A minibinder against a Nocardia WXG100 protein

The starting design was a minibinder of 67 residues, with three helices, set against a WXG100 family type VII secretion target from Nocardia.

Target sequence: MHSEHEDHMRAEYDTYYRLGRDMFEAGTEAEIDRMEDQQSEIARRWQQGPHAEHWNYLADAEHDWEHAPDTMRRFMDNVAFNREHHTGLAALTDVQVRSQEQARELTGNDRPQPRRERGRGR

Starting binder: SQEELEEKILKEVMKKLEEKGIDKLSKSEIRRIIEEKVRENLGGYLFFILWLNVSLMVDEELKKRKQ

Backbone model:
Amino acid sequence: MHSEHEDHMRAEYDTYYRLGRDMFEAGTEAEIDRMEDQQSEIARRWQQGPHAEHWNYLADAEHDWEHAPDTMRRFMDNVAFNREHHTGLAALTDVQVRSQEQARELTGNDRPQPRRERGRGR
Amino acid sequence: SQEELEEKILKEVMKKLEEKGIDKLSKSEIRRIIEEKVRENLGGYLFFILWLNVSLMVDEELKKRKQ
Repeated sequence: MHSEHEDHMRAEYDTYYRLGRDMFEAGTEAEIDRMEDQQSEIARRWQQGPHAEHWNYLADAEHDWEHAPDTMRRFMDNVAFNREHHTGLAALTDVQVRSQEQARELTGNDRPQPRRERGRGR
Repeated sequence: SQEELEEKILKEVMKKLEEKGIDKLSKSEIRRIIEEKVRENLGGYLFFILWLNVSLMVDEELKKRKQ
């Protein structure tokens, strides 16, 4: 997958994820319906396009990081070990590593850090 | 159990590889088959844990067969 397609996928997945989060705080049913429609349209385009494999991988990663982050930290440690020891089928491609990193960030599982919320000028 | 599921998935993967011809498949095609079979058989477990364990099992099995 060329870098321009990957950059586009990452931006669209960020939007897809944000819509899924934001609809729980929407004020009306009409807003929820619009956000669901937008979210579904994004996913359908990628799932029906030539890069569906990469989109689906990222969605799988986001799901697992959301539900079992400590297990996924151990998973990534094992993957790093396997790359060093060349176990072939259990290695991640560079695109897959970046998808794991994106999923980890989106789900708030980078290191425990307070979110930086400052007023204007910070 | 997770181990029993992993062994079931391994058997399904190896059956598919043999049907297509192990020597005719690229590494990425084999990985795609593994992902497919794991996805078909999640059983309430994490996708990437099953994927990791099955991938290691397939890799070992292929080494045994090719020496």

The binder covered two neighboring patches. On the target's helices, binder F48 sat among Y57, D60, A61, D64, M72 and F75, with binder L46, F47, I49 and L52 around it. The target loop from T87 to L92 lay against the binder's second and third helices, and binder W51 spanned the patches. Binder R32 and R39 formed salt bridges with target E53 and D60. All structures and effects on binding described here came from prediction, not from laboratory measurement.

In the first round, what F47S/F48Y/D59N did to predicted binding was reduce it sharply. No reliable pose emerged. Binder F47 had rested on target D60, while D59 had only grazed the target loop. Serine removed a ring and tyrosine added a hydroxyl to the enclosed F48, either of which could have been costly.

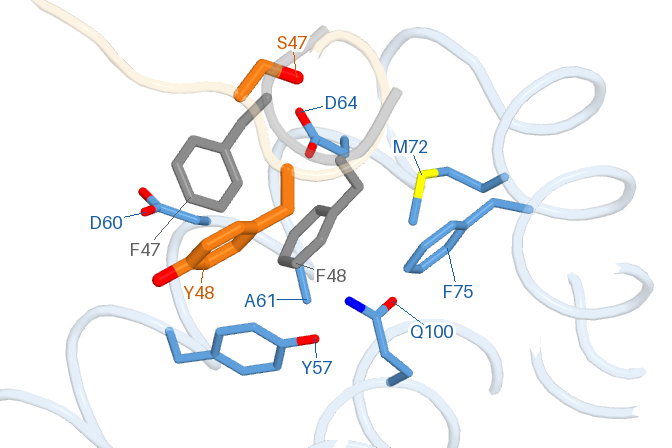
Binder F48Y and F47S near target Y57, D60, D64 and F75, with old side chains gray, new ones orange and target residues blue. Only one of the repeated predictions is pictured each time, with dashes for its possible hydrogen bonds; the description keeps to bonds found in a majority of the models.

The thing to know about R31Q/F48K/L56I was that it greatly weakened the modelled interaction, leaving the binder's placement uncertain. Binder R31 had hydrogen-bonded to the backbone of target G88, and L56 had touched target A90. Putting a charged lysine where F48 met target Y57, M72 and F75 was the likeliest problem, though it was not tested alone.

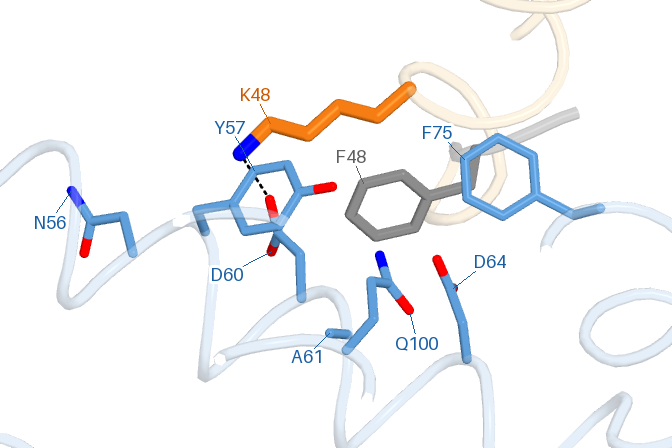
Binder F48K among target Y57, D60, A61, D64 and F75.

R31K, in the binder's second helix, favored predicted binding and was kept. Lysine still lay against target L89, but its hydrogen bond went to the backbone of target A91 instead of G88. Loops often expose backbone carbonyls, and the shorter lysine may have met one with better geometry.

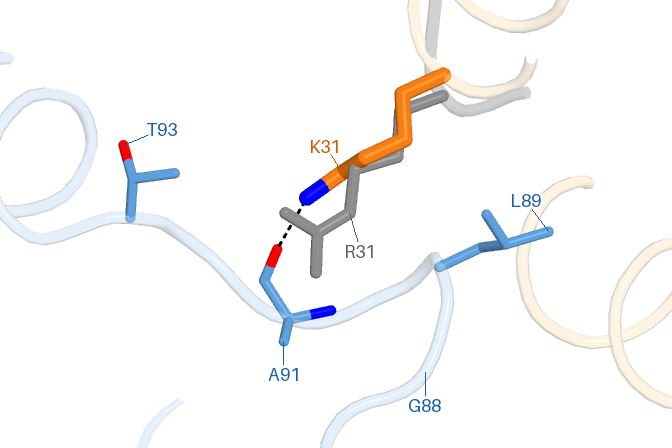
Binder R31K beside target G88, L89 and A91.

Relative to the best design so far, R32G/L46H/W51Y seemed to disfavor complex formation strongly, and the model found no convincing pose. Glycine could not keep the salt bridge to target E53. Histidine was more polar than the leucine that had lain on target D64, A68 and T71, and tyrosine offered less surface than tryptophan to target F75, A90 and L92. Their effects could not be separated.

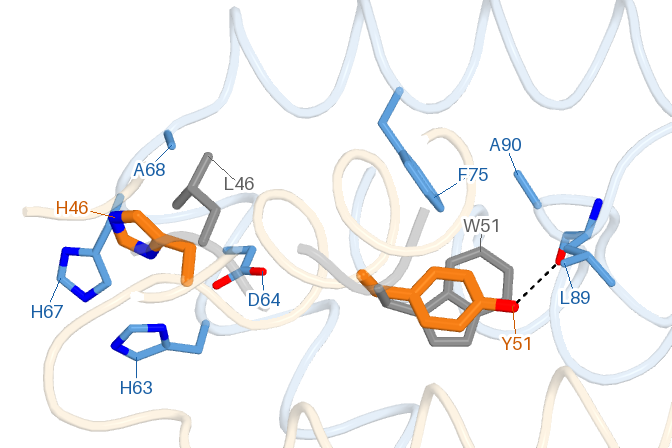
Binder L46H and W51Y with target D64, A68, F75 and A90.

The predicted outcome of K27E/Y45R/V58A was an improvement, and all three swaps were carried forward. Binder K27 had by then been hydrogen-bonding to the backbone of target T87; glutamate gave that up but stayed against target G88. Alanine at 58 drew back from target L89, and binder 45 had no steady partner before or after. Binder L52 gained contact with target N78, but the contacts offered no clear explanation for the improvement.

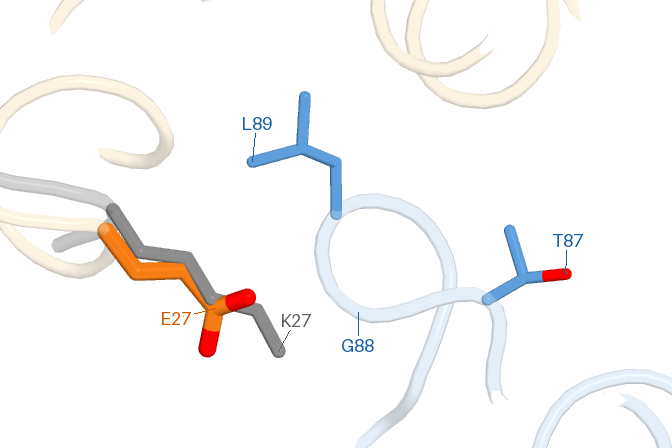
Binder K27E beside target T87, G88 and L89.

What F47R did to computed binding was reduce it. Arginine in this binder loop retained the packing on target D60 and the backbone hydrogen bond to target D64, and even added a salt bridge to D60. The contacts did not account for the loss, a reminder that a new charge pair need not be a net gain.

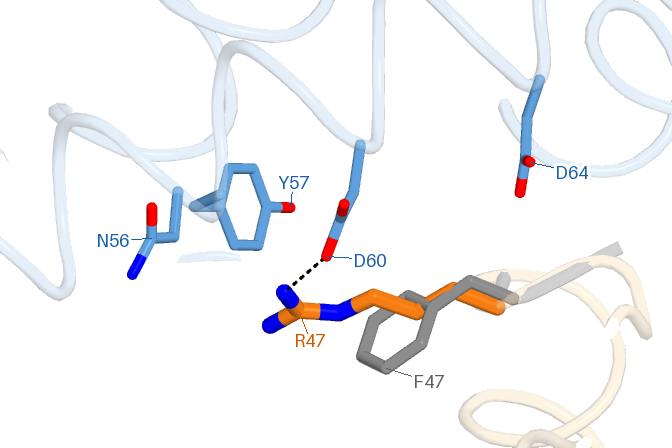
Binder F47R near target D60 and D64.

E6K/I49A/W51L greatly weakened the predicted interaction, and no trustworthy pose remained. Binder E6 had made no lasting target contact, whereas I49 had touched target T71, and W51 had covered target F75, A90 and L92. Both interface swaps removed nonpolar bulk, and leucine probably could not span the two patches as tryptophan had.

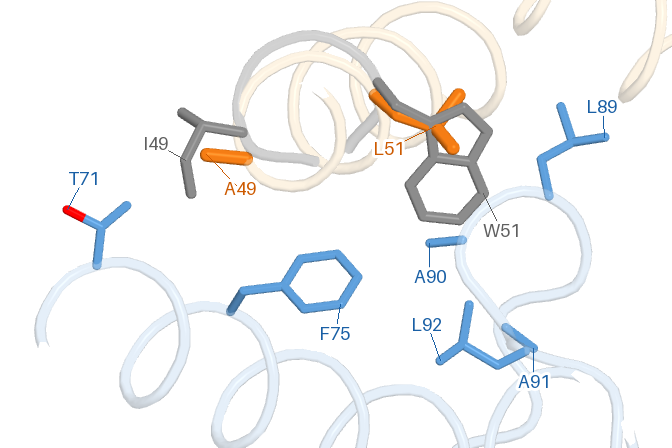
Binder W51L and I49A facing target T71, F75, A90 and L92.

L46K/F48H, where the binder's loop met its third helix, strongly disfavored modelled binding. The complex had no dependable arrangement. Both residues had been hydrophobic anchors on the target's helices. Although acidic target D60 and D64 lay close by, polar replacements presumably suited this surface less well, since much of the contact had been with carbon atoms.

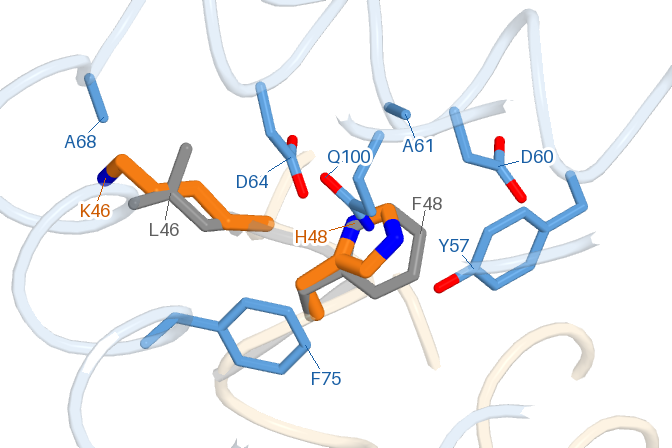
Binder F48H and L46K near target Y57, D60, D64, A68 and F75.

Against the best design so far, I34V/D59Y seemed to disfavor the predicted complex. Binder I34 and D59 had both touched target L89. The shorter valine no longer reached it, the tyrosine lay on target T87 instead, and binder S55 lost L89 too. Uncovering that leucine was a plausible cause.

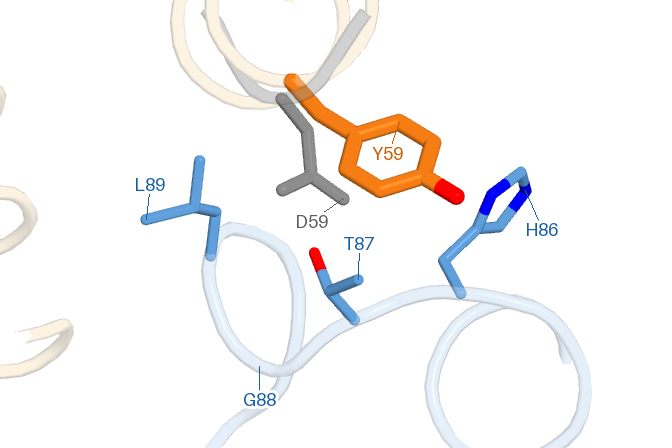
Binder D59Y beside target T87, G88 and L89.

The computed outcome of F47W/A58F was a large loss, with no settled pose. Binder F47 had lain against target D60, and A58 had just brushed target L89. Each swap added bulk, so crowding at the interface or within the binder may have been responsible.

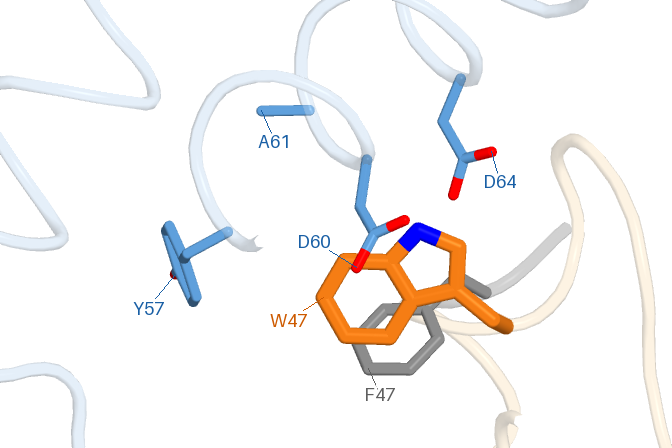
Binder F47W, overlaid on the earlier design's pose, near target Y57, D60 and D64.

What K31H/L46V did to predicted binding was cut it severely. Histidine still touched target L89, but hydrogen-bonded to that residue's backbone instead of A91's. Valine kept target D64 and T71 while losing A68, and binder F47 came away from target D60. Shorter side chains apparently fitted less well, though neither swap could be singled out.

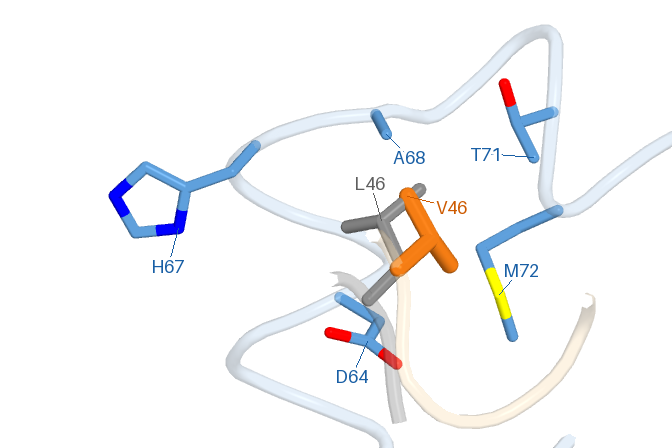
Binder L46V beside target D64, A68 and T71.

The thing to know about E27Q/I34V/L62W was that it weakened the modelled interaction greatly, leaving no credible pose. All three binder positions bordered the target loop, E27 at G88, and I34 and L62 at L89, the latter only lightly. Valine at 34 had already featured in a loss, and the bulky tryptophan may also have disturbed this region.

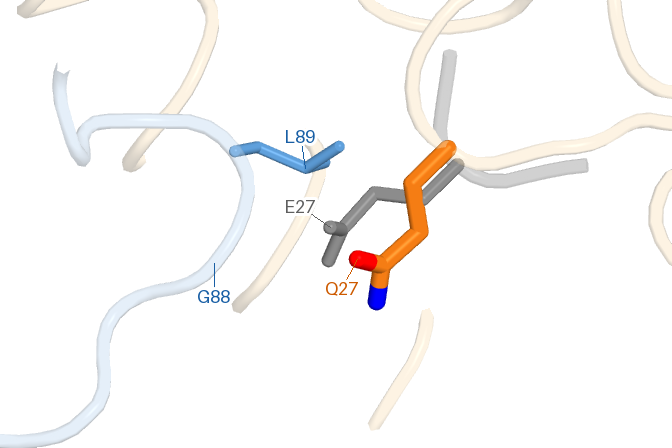
Binder E27Q, overlaid on the earlier design's pose, beside target G88 and L89.

S28E/F47D/N53G favored predicted binding and became the best design so far. Binder positions 28 and 53 had no steady target contact in either form. Aspartate at 47 gave up the packing on target D60 and only skimmed target D64. Meanwhile binder L46 moved from target D64, A68 and T71 onto Y57 and D60. That rearrangement may have helped, since an acid beside an acidic surface was hardly attractive in itself.

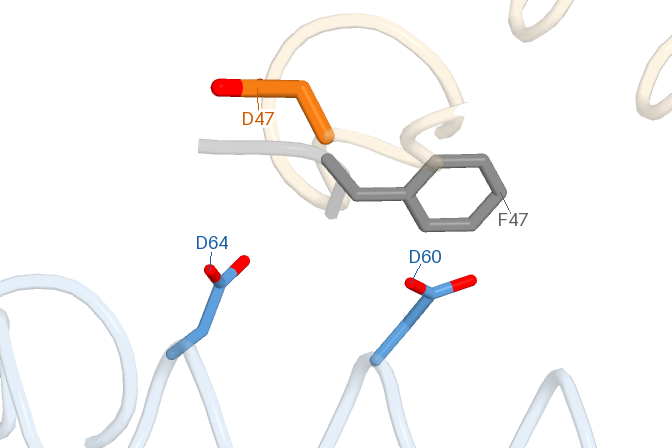
Binder F47D near target D60 and D64.

Relative to that design, I49A/L62I seemed to favor the modelled complex, and both swaps were retained. Alanine loosened the contact with target T71 and F75, while binder 62 remained at the fringe of target L89. Binder R45 now packed on target H63, and F48 made a backbone hydrogen bond to target D64, though binder E35 lost its bond to target Q96. Less bulk may have let the binder's loop settle. This tolerance of alanine also pointed toward W51L in the earlier E6K/I49A/W51L loss, albeit in a different background.

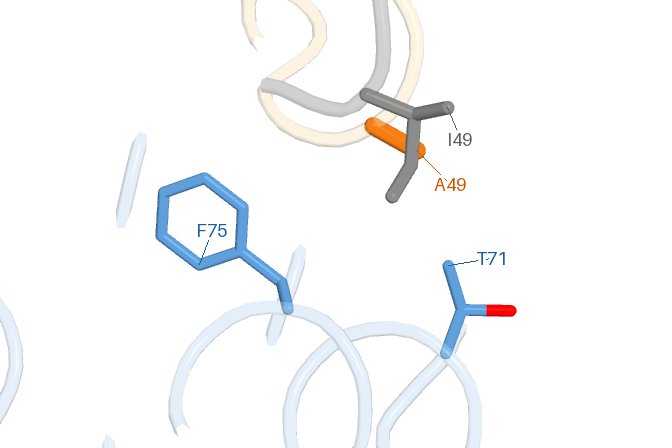
Binder I49A facing target T71 and F75.

The predicted outcome of E27H/K31V/L52H was a steep loss, and the binder could not be placed with confidence. Binder E27 had touched target G88. Valine at 31 had no side-chain donor for the backbone of target A91, and histidine at 52 put a polar ring where leucine had met target F75 and N78. Either could have undermined the fit.

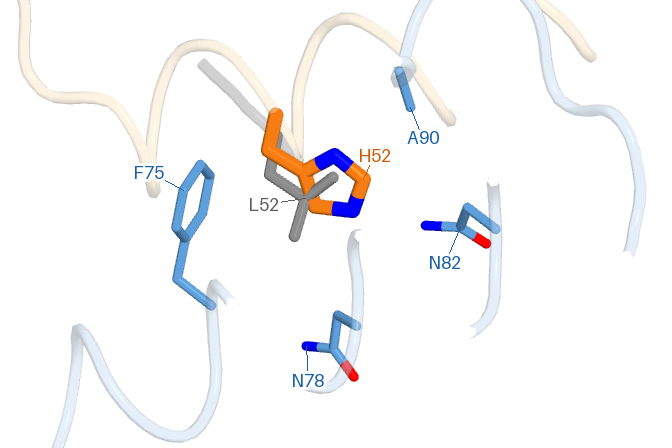
Binder L52H, overlaid on the earlier design's pose, near target F75, N78 and N82.

What F48M/A58M/D59L did to computed binding was reduce it drastically, with no reliable pose. Binder A58 and D59 had made only glancing contact with the target loop. Methionine kept position 48 hydrophobic but lacked the flat, rigid ring that had fitted between target Y57 and F75. Every replacement of F48 had accompanied a large loss, although always alongside other swaps.

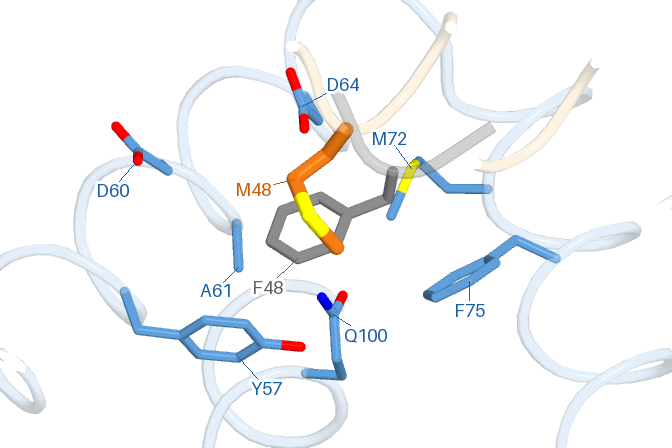
Binder F48M among target Y57, D60, D64, M72 and F75.

L46Y weakened the predicted interaction. Tyrosine still lay on target Y57 and D60 but lost the backbone hydrogen bond to D60. Binder R45 left target H63, and F48 lost its backbone bond to target D64. Contacts gained by binder E35, L52 and L56, with target Q96, V79 and N82 respectively, did not compensate. The larger ring probably displaced the binder's loop.

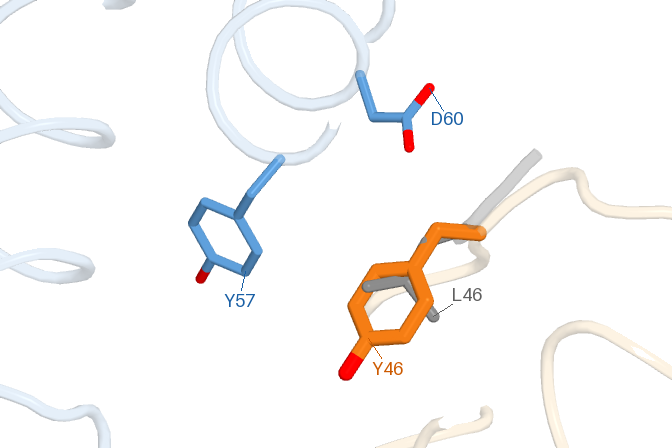
Binder L46Y against target Y57 and D60.

The best design overall was the one reached with I49A/L62I. It carried K27E/S28E/R31K/Y45R/F47D/I49A/N53G/V58A/L62I and was predicted to bind far better than the start, with a confidently modelled interface. Binder R45 formed a salt bridge with target D64, perhaps offsetting the like charge of binder D47 nearby.

Final binder: SQEELEEKILKEVMKKLEEKGIDKLSEEEIKRIIEEKVRENLGGRLDFALWLGVSLMADEEIKKRKQ

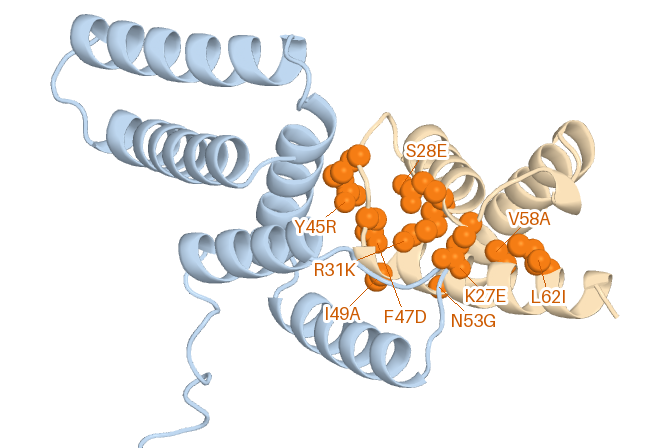
The final complex, with the target pale blue, the binder pale orange and side chains that differ from the start as orange spheres.

On the target's helices, the predictions favored phenylalanine at binder 48, flanked by leucines at 46 and 52, with tryptophan at 51 linking target F75 to the loop. They favored keeping target L89 covered by binder I30, I34 and S55, and placing lysine at 31 to reach the backbone of target A91, the only gain traced to a single swap. Binder arginines at 32, 39 and 45 paired with target E53, D60 and D64, although their individual worth was untested. Small residues were acceptable at binder 47, 49 and 58.

The predictions argued against tyrosine at 46 and arginine at 47. Less directly, because the swaps came in groups, they argued against replacing F48 or W51, making the leucine anchors polar, and adding bulk at 58, 59 or 62 beside the target loop.